# Nanobody mutations at the surface of a DUF3024 protein

The nanobody covered a patch of strands and loops on the DUF3024 domain-containing protein from Spirochaetae bacterium HGW-Spirochaetae-6. This surface included a loop bearing tryptophan and arginine, a mix of charged and nonpolar strand residues, and the target's C-terminal tail.

Target sequence: MPFNDIEKFKYEKIADKFLEKRRPPIHIRNKLDISYKIIDTSIEIYEIRPSWRDEKEILETPVAKAKFIKKTKTWKIYWQRADLKWHKYDPNPEVQLLDDFFKIVDEDKNCCFWG

Starting nanobody: QVQLVESGGGLVQAGDSLRLSCAASGRTDSIYSMAWFRQAPGKEREFVAAIGWLGGSTYYADSVRGRFTISKDNAKNTVNLRMNSLKSEDTAIYYCAARVEFNGYDLRSPEGYDYWGQGTQVTVSS

Predicted complex (target, then binder):
């Protein structure tokens, strides 16, 4: 069951604050930007850049995902690995608050999300 | 194709500082991230530090955090490693590495790097 409009607005505000902190300066954004999508009960963070193989191709590369679990009211955290699939983020697989998910992704203590 | 050349290695005393530099040439527009690794005799190559080429995020091995600083100059296509408070344990060949495009490896993994320099020797005497 997807988020309702109140839930979506709440989570968008939290995600927007993360983007405000992490987005590169405007003059770099045509070479590197970040975004998020809310899909059902998940929030997915993407990195956006032109392919170095073909500059006309814009790549949206999955970075991290938070999946809301209604039973526990917690968020499971995933990251994309070399097989290009979502994998449980073992260092912190589950957090209580969506804000904690964004803090983990921002700090990237295990060198998994950013380059 | 990317070529990497390290410089700045040498012999120093414990407690001294050194600055390593890595010059990148060729298809430098393809670089996603740059890193320093090191290898002491008889040991596996180990991660030292990494930096995102455009985003500028920095990462450090625990053994060097607070002592080493990685930085970049995109205009000159260089990555630098400032090494302070050097210890005998820091003695190794230091390698510059580059990876193109995100590939799903964490930045500490040597398997994620496509291009490597020849290395520069750092020797720290007691």
């Amino acid at each position: 069951m997807p988020f309702n409009d109140i839930e979506k607005f709440k989570y968008e505000k939290i995600a927007d604050k993360f983007l405000e902190k992490r987005r590169p300066p405007i003059h770099i954004r045509n070479k590197l930007d970040i975004s998020y999508k809310i899909i059902d009960t998940s929030i997915e963070i993407y990195e956006i850049r032109p392919s170095w193989r073909d500059e006309k191709e814009i790549l949206e590369t999955p970075v991290a995902k938070a999946k809301f679990i209604k039973k526990t009211k917690t968020w499971k955290i995933y990251w994309q690995r070399a097989d290009l699939k979502w994998h449980k983020y073992d260092p912190n697989p589950e957090v209580q608050l969506l804000d904690d998910f964004f803090k983990i992704v921002d700090e990237d203590k295990n060198c998994c999300f950013w380059g | 194709q990317v070529q990497l050349v390290e410089s700045g290695g040498g012999l120093v005393q414990a407690g001294d500082s050194l600055r390593l530099s890595c010059a990148a040439s060729g298809r430098t527009d393809s670089i996603y991230s740059m890193a320093w690794f090191r290898q002491a005799p008889g040991k596996e190559r180990e991660f030292v530090a990494a930096i995102g080429w455009l985003g500028g995020s920095t990462y450090y091995a625990d053994s060097v955090r607070g002592r080493f600083t990685i930085s970049k100059d995109n205009a000159k296509n260089t990555v630098n490693l400032r090494m302070n408070s050097l210890k005998s344990e820091d003695t190794a060949i230091y390698y510059c590495a580059a990876r193109v495009e995100f590939n799903g490896y964490d930045l500490r993994s040597p398997e994620g790097y496509d291009y490597w320099g020849q290395g520069t020797q750092v020797t720290v005497s007691s």

All structures were modelled, and every binding outcome was a prediction drawn from them, not a measurement. Numbering runs sequentially along each chain and follows no antibody scheme. Residues belong to the nanobody unless marked as the target's. Each mutant was compared with the parent, the best design up to that point.

## G52D and Y105D

G52 in CDR2 grazed the target's last residue, G115, and Y105 in CDR3 rested against target A82. With aspartate at both positions, the modelled interface deteriorated sharply. No reliable pose emerged. Added negative charge near the target's C-terminus or lost aromatic packing could have been responsible.

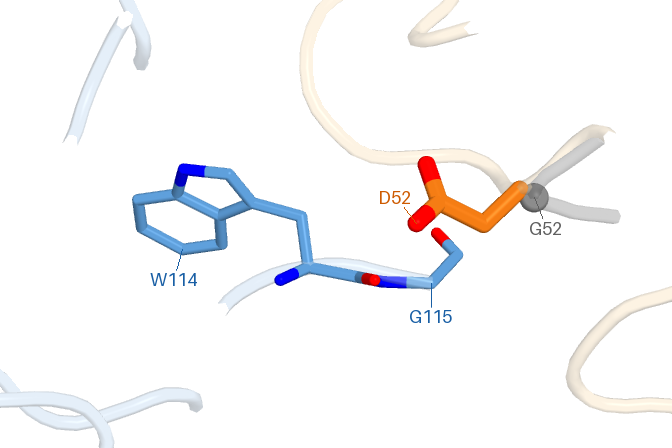
G52D overlaid on the parent's pose near target W114 and G115, with the old residue gray, the new one orange and the target blue. Each close-up shows one of several predicted models, with close polar atoms joined by dashes; the text follows the consensus of the predictions, so the two can differ.

## Y32F and F102Q

Y32 in CDR1 hydrogen-bonded to target E47 and lay against target E47, R49 and G115, while F102 in CDR3 met target T61. This mutant was a far poorer predicted binder and could not be placed with confidence. It lacked both a hydroxyl and an aromatic ring, and their contributions could not be separated.

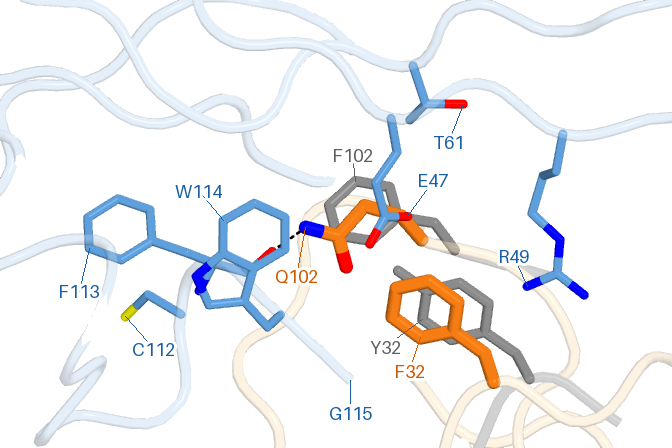
Y32F and F102Q with target E47, R49, T61 and C112 through G115.

## R27I and G52R

R27 in CDR1 donated a hydrogen bond to the backbone of target W52, and G52 sat just within reach of target G115. The pair was predicted to diminish binding greatly, leaving the pose uncertain. Isoleucine cannot form that side-chain bond, and arginine may have crowded the target's tail.

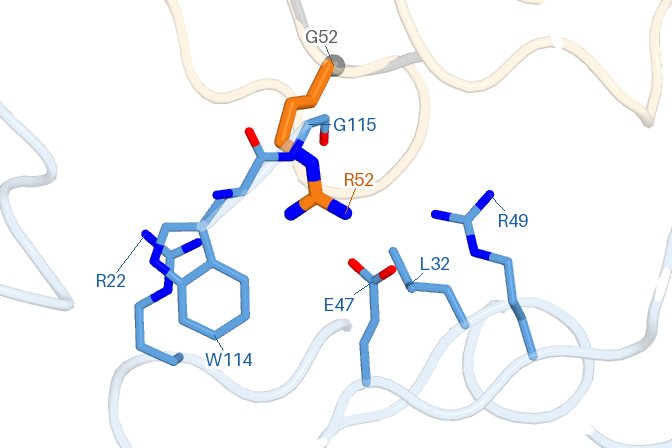
G52R overlaid on the parent's pose among target R22, L32, E47, R49, W114 and G115.

## S33A and S57N

S33 in CDR1 lay against target G115, and S57 in CDR2 scarcely reached target R22. The mutant was predicted to bind better and became the parent.

A33 made no lasting contact, but N57 hydrogen-bonded to target R22 and the backbone of target G115. Y32 traded its bond to target E47 for one to that same backbone, and D29 no longer sat near the like-charged target E55. The longer amide plausibly bridged groups that serine could not, although neither mutation was tested alone.

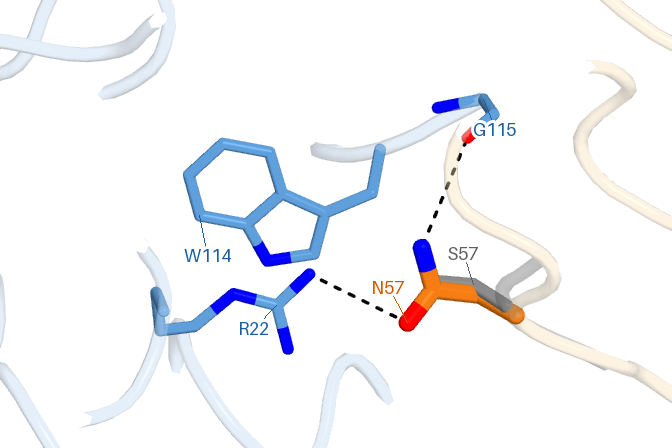
S57N with target R22, W114 and G115.

## R108Y and Y115V

In CDR3, R108 hydrogen-bonded to the backbone of target N110 and lay along target N110 and C111. Y115 brushed target W52. By the model, the mutant was much less likely to bind. It had no dependable pose, perhaps because tyrosine could not reproduce arginine's flexible reach to the backbone, though Y115V may also have contributed.

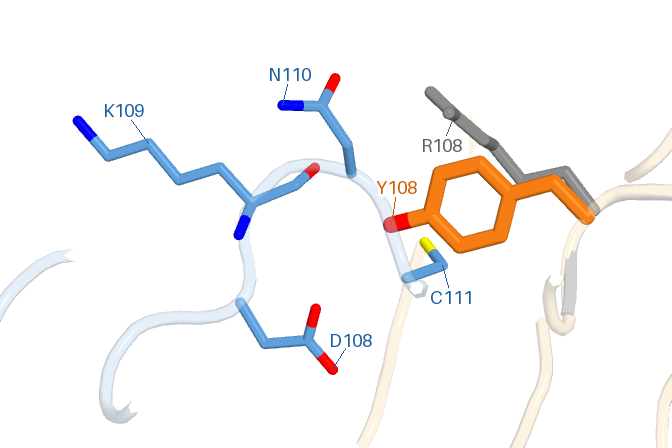
R108Y overlaid on the parent's pose beside target D108, K109, N110 and C111.

## S30G and F102H

S30 in CDR1 now only skimmed target W52, while F102 leaned on target T61. The modelled interface improved, and both mutations were carried forward.

G30 and H102 kept much the same contacts. Nearby, the R27 backbone gained a hydrogen bond to target W52 and E101 gained one to target S51, although D29 again approached target E55. A flexible glycine or a smaller, more polar ring may have let the loops settle more closely.

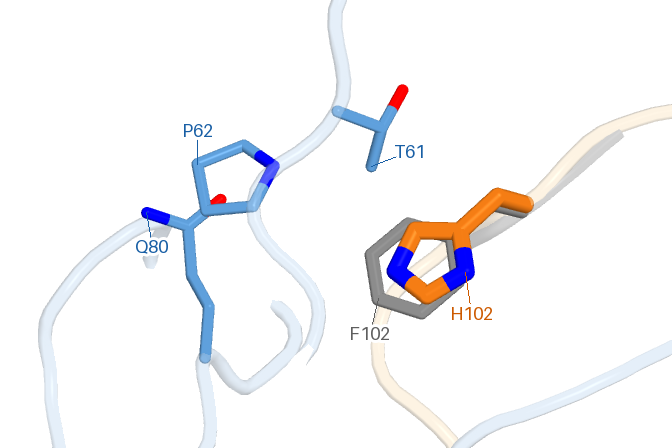
F102H with target T61, P62 and Q80.

## Y32I and G104A

Y32 pressed against target R49 and G115, hydrogen-bonding to the latter's backbone. G104 in CDR3 lightly touched target W79 through A82. Predicted binding was far worse, with no trustworthy pose. Isoleucine offers neither tyrosine's flat ring nor its hydroxyl, and alanine may have restricted the CDR3 backbone.

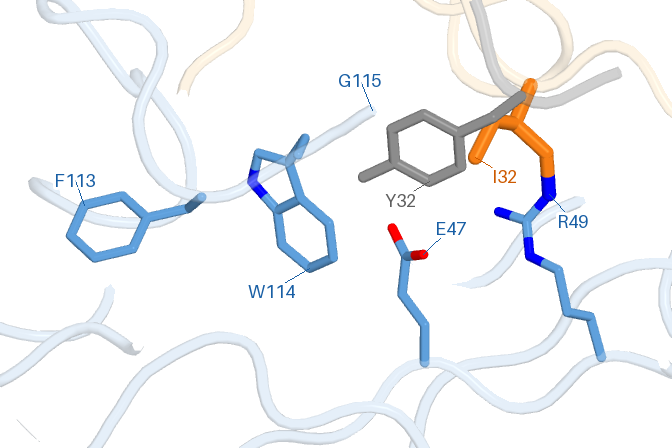
Y32I with target E47, R49, F113, W114 and G115.

## G52Y

G52 had only a glancing contact with target G115. Tyrosine here made a poorer predicted binder. Y52 hydrogen-bonded to target E47 and packed against target W114 and G115, but Y32 and N57 lost their bonds to the target G115 backbone, and the R27 backbone lost its bond to target W52. The ring apparently displaced interactions worth more than those it added.

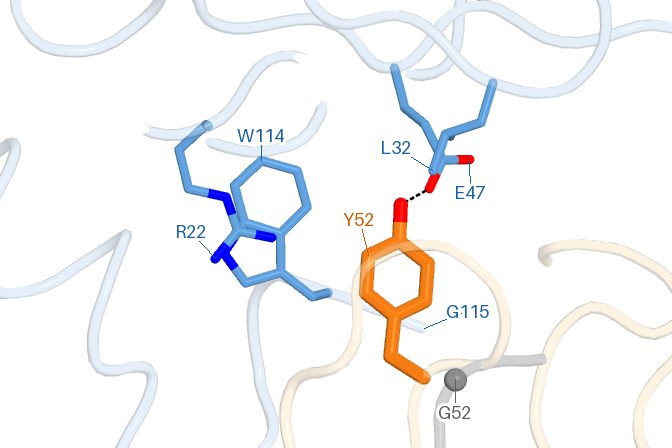
G52Y with target R22, L32, E47, W114 and G115.

## G55L and N103M

G55 in CDR2 grazed target L32 and G115, and N103 in CDR3 grazed target A82. The modelled interface deteriorated badly. L55 gained packing against target L32, while M103 remained peripheral. Hydrogen bonds disappeared between R27 and target W52, N57 and target R22, and Y59 and target W114, suggesting that the pair disturbed the wider fit.

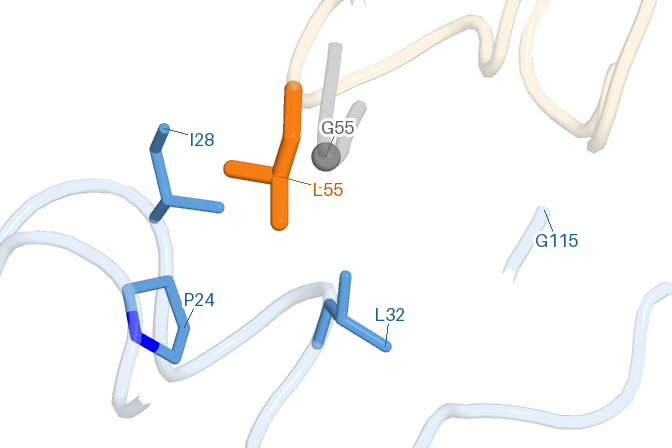
G55L with target P24, I28, L32 and G115.

## Y59D and L107F

Y59 in CDR2 lay against target D108 and C111 and hydrogen-bonded to target D108 and the target W114 backbone. L107 in CDR3 paired backbone to backbone with target C111. Together the mutations were predicted to diminish binding severely, and the pose was unresolved. Aspartate may have repelled target D108, or phenylalanine's bulk may have upset the backbone pairing.

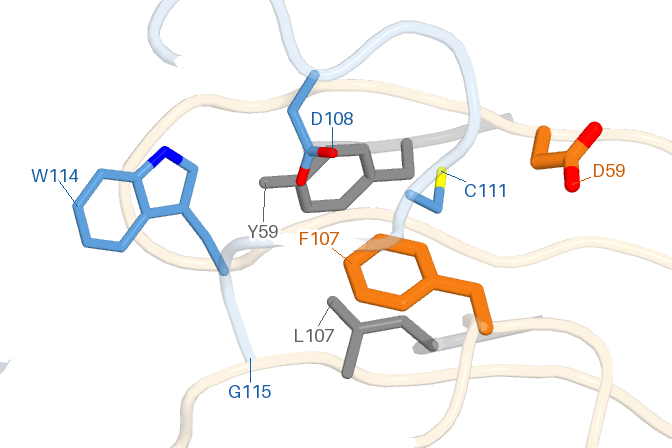
Y59D and L107F with target D108, C111, W114 and G115.

## G52D and N103T

G52 and N103 made faint contact with target G115 and A82, respectively. The model rated this mutant less likely to bind.

D52 only brushed target R22 and W114. T103 formed a backbone-to-backbone hydrogen bond with target G115, but Y32 lost its bond there, the R27 backbone lost its bond to target W52, and L54 left target K31. The resemblance to G52Y suggested that a side chain at position 52 rearranged its neighbours.

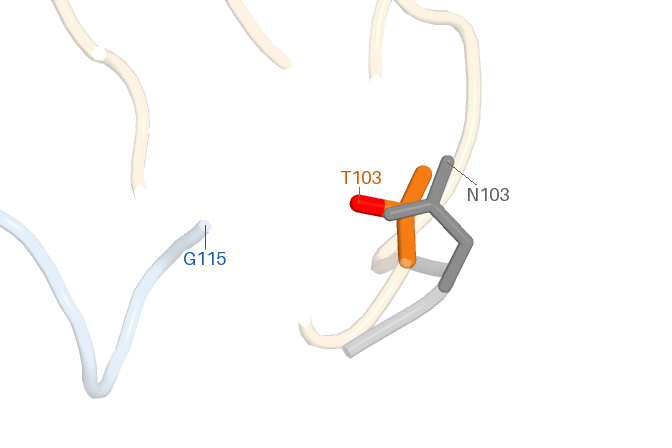
N103T with target G115.

## R27Y

R27 lay against target W52, with hydrogen bonds involving each residue's backbone. The tyrosine mutant was predicted to bind far worse. Y27 kept the packing without those bonds, and E101 lost its bonds to target S51 and the target W52 backbone. Packing alone seemed insufficient to hold this target loop.

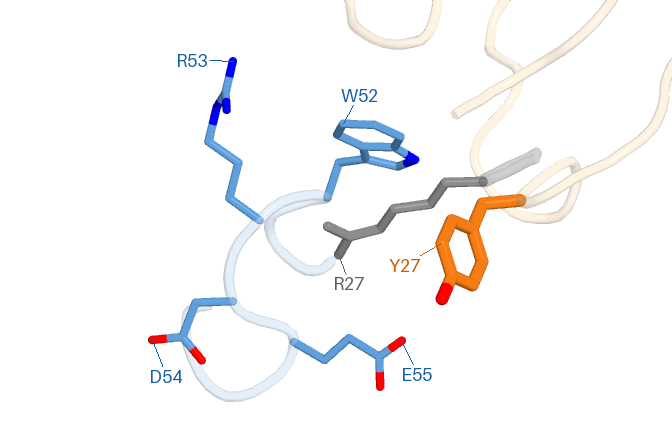
R27Y with target W52, R53, D54 and E55.

## Y59H

Y59 spanned target D108, C111 and the W114 backbone. Histidine was predicted to boost binding, so this mutant became the parent.

H59 gave up target D108 but kept the packing against target C111 and the bond to the target W114 backbone. N57 gained packing against target W114, as did E101 against target S51, and D29 drew away from target E55. The smaller ring probably allowed a closer fit while still supplying a polar group.

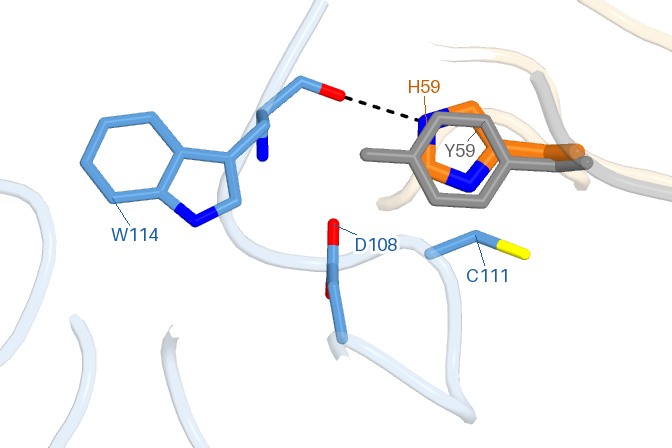
Y59H with target D108, C111 and W114.

## G52K and G56D

Both CDR2 glycines sat at the edge of target G115. Replacing them gave a much poorer predicted binder. K52 formed a salt bridge with target E47 and bonded to the target W114 backbone, while D56 found no steady partner. Y32 again lost its bond to target G115, and the R27 backbone its bond to target W52. The new charge pair apparently could not offset the disruption.

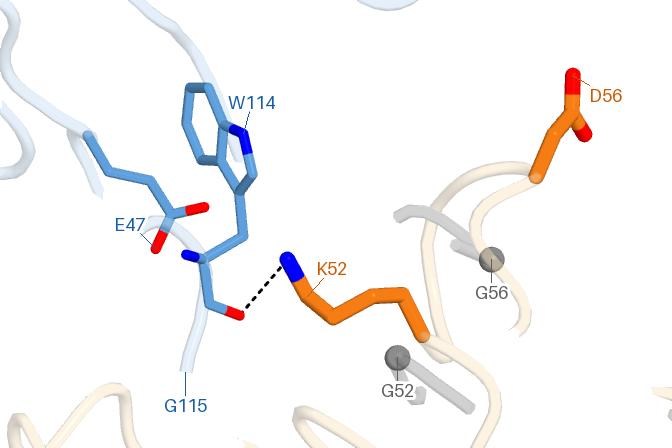
G52K and G56D with target E47, W114 and G115.

## E101P and L107V

E101 in CDR3 formed a salt bridge with target R53 and hydrogen-bonded to target S51 and the backbone of target W52 and R53. L107 bonded through its backbone to target C111. The modelled interface deteriorated drastically, and no convincing pose remained. Losing the carboxylate was a plausible cause, though proline or the branched valine could also have distorted CDR3.

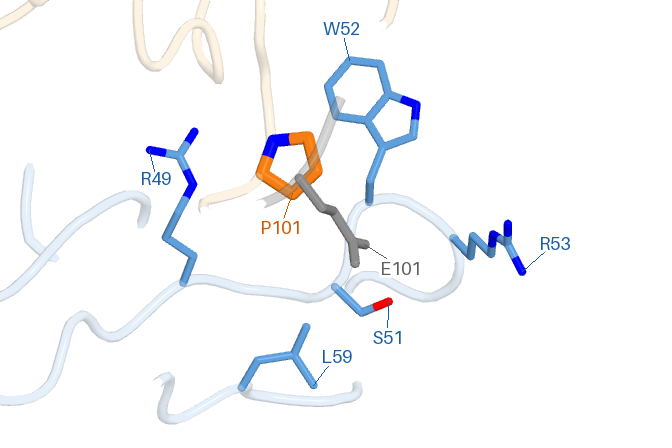
E101P with target R49, S51, W52, R53 and L59.

## I31F and G55Q

I31 in CDR1 skimmed target R49 and W52, and G55 skimmed target L32 and G115. Predicted binding was essentially unchanged, and the parent was retained. F31 stayed marginal, while Q55 settled against target L32 and H59 against target D108. These gains may have balanced the loss of N57's packing against target W114 and E101's bond to the target R53 backbone.

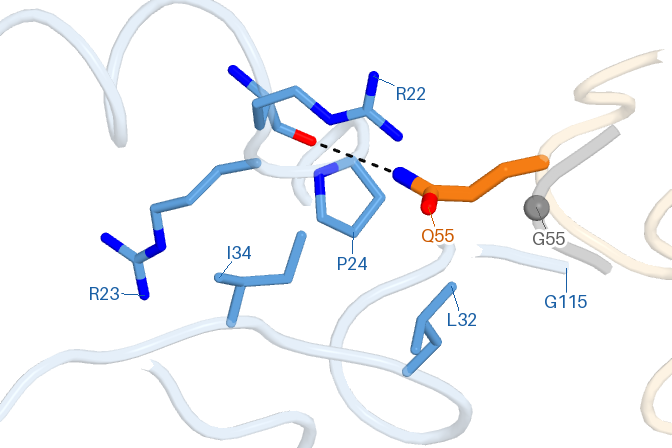
G55Q with target R22, R23, P24, L32, I34 and G115.

## R27G

R27 still held target W52 through packing and hydrogen bonds. With glycine, the nanobody was far less likely to bind, by the model. G27 had no persistent contact, and E101 lost its hold on target S51 and the target W52 backbone. As with R27Y, this suggested that arginine also helped to keep that loop in place for E101.

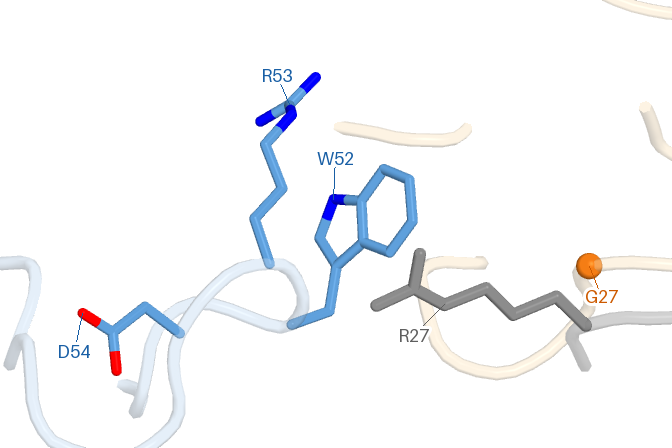
R27G with target W52, R53 and D54.

## G104R and Y105R

G104 lay loosely along target W79 through A82, and Y105 rested on target A82. The double arginine mutant was predicted to bind worse. R104 hydrogen-bonded to target Q80 and packed along target Q80, R81, A82 and L84, but R105 hardly reached target A82. Lost aromatic packing or extra positive charge near target R81 may have outweighed the gains.

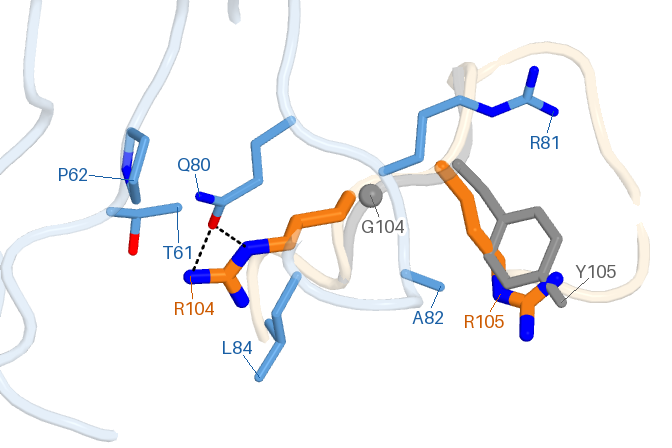
G104R and Y105R with target T61, P62, Q80, R81, A82 and L84.

## The final design

The best design carried S30G, S33A, S57N, Y59H and F102H. It was a far better predicted binder than the starting nanobody, and its interface was modelled with confidence.

Final sequence: QVQLVESGGGLVQAGDSLRLSCAASGRTDGIYAMAWFRQAPGKEREFVAAIGWLGGNTHYADSVRGRFTISKDNAKNTVNLRMNSLKSEDTAIYYCAARVEHNGYDLRSPEGYDYWGQGTQVTVSS

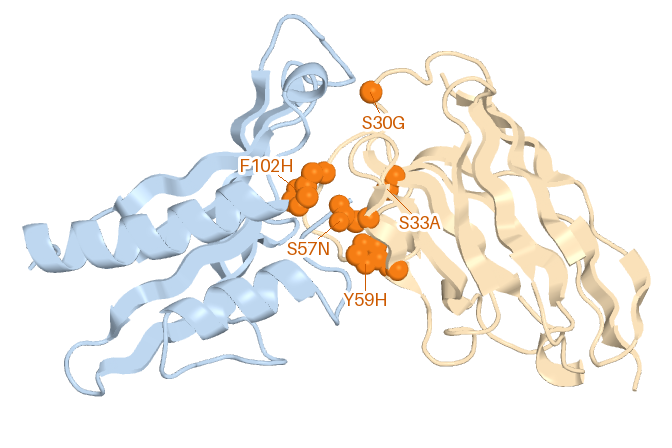
The final complex, with the target pale blue, the nanobody pale orange and side chains that differ from the start as orange spheres.

## What this target wants from a binder

At the target's S51 to R53 loop, the predictions favored arginine at position 27, for hydrogen bonding as well as packing, alongside glutamate at 101 to pair with target R53. At the target's tail, they favored side chains able to bond to exposed backbone: tyrosine at 32, asparagine at 57, histidine at 59 and arginine at 108, supported by the L107 backbone. Histidine at 102 and tyrosine at 105 supplied rings against target T61 and A82. Of these positions, only 27 and 59 were tested alone, so the other preferences were less certain.

The predictions also favored keeping glycine at 52, since every mutant with an acidic, basic or aromatic residue there fared worse. They argued against adding bulk or charge for a new local contact when it cost the existing hydrogen bonds to target W52 and G115.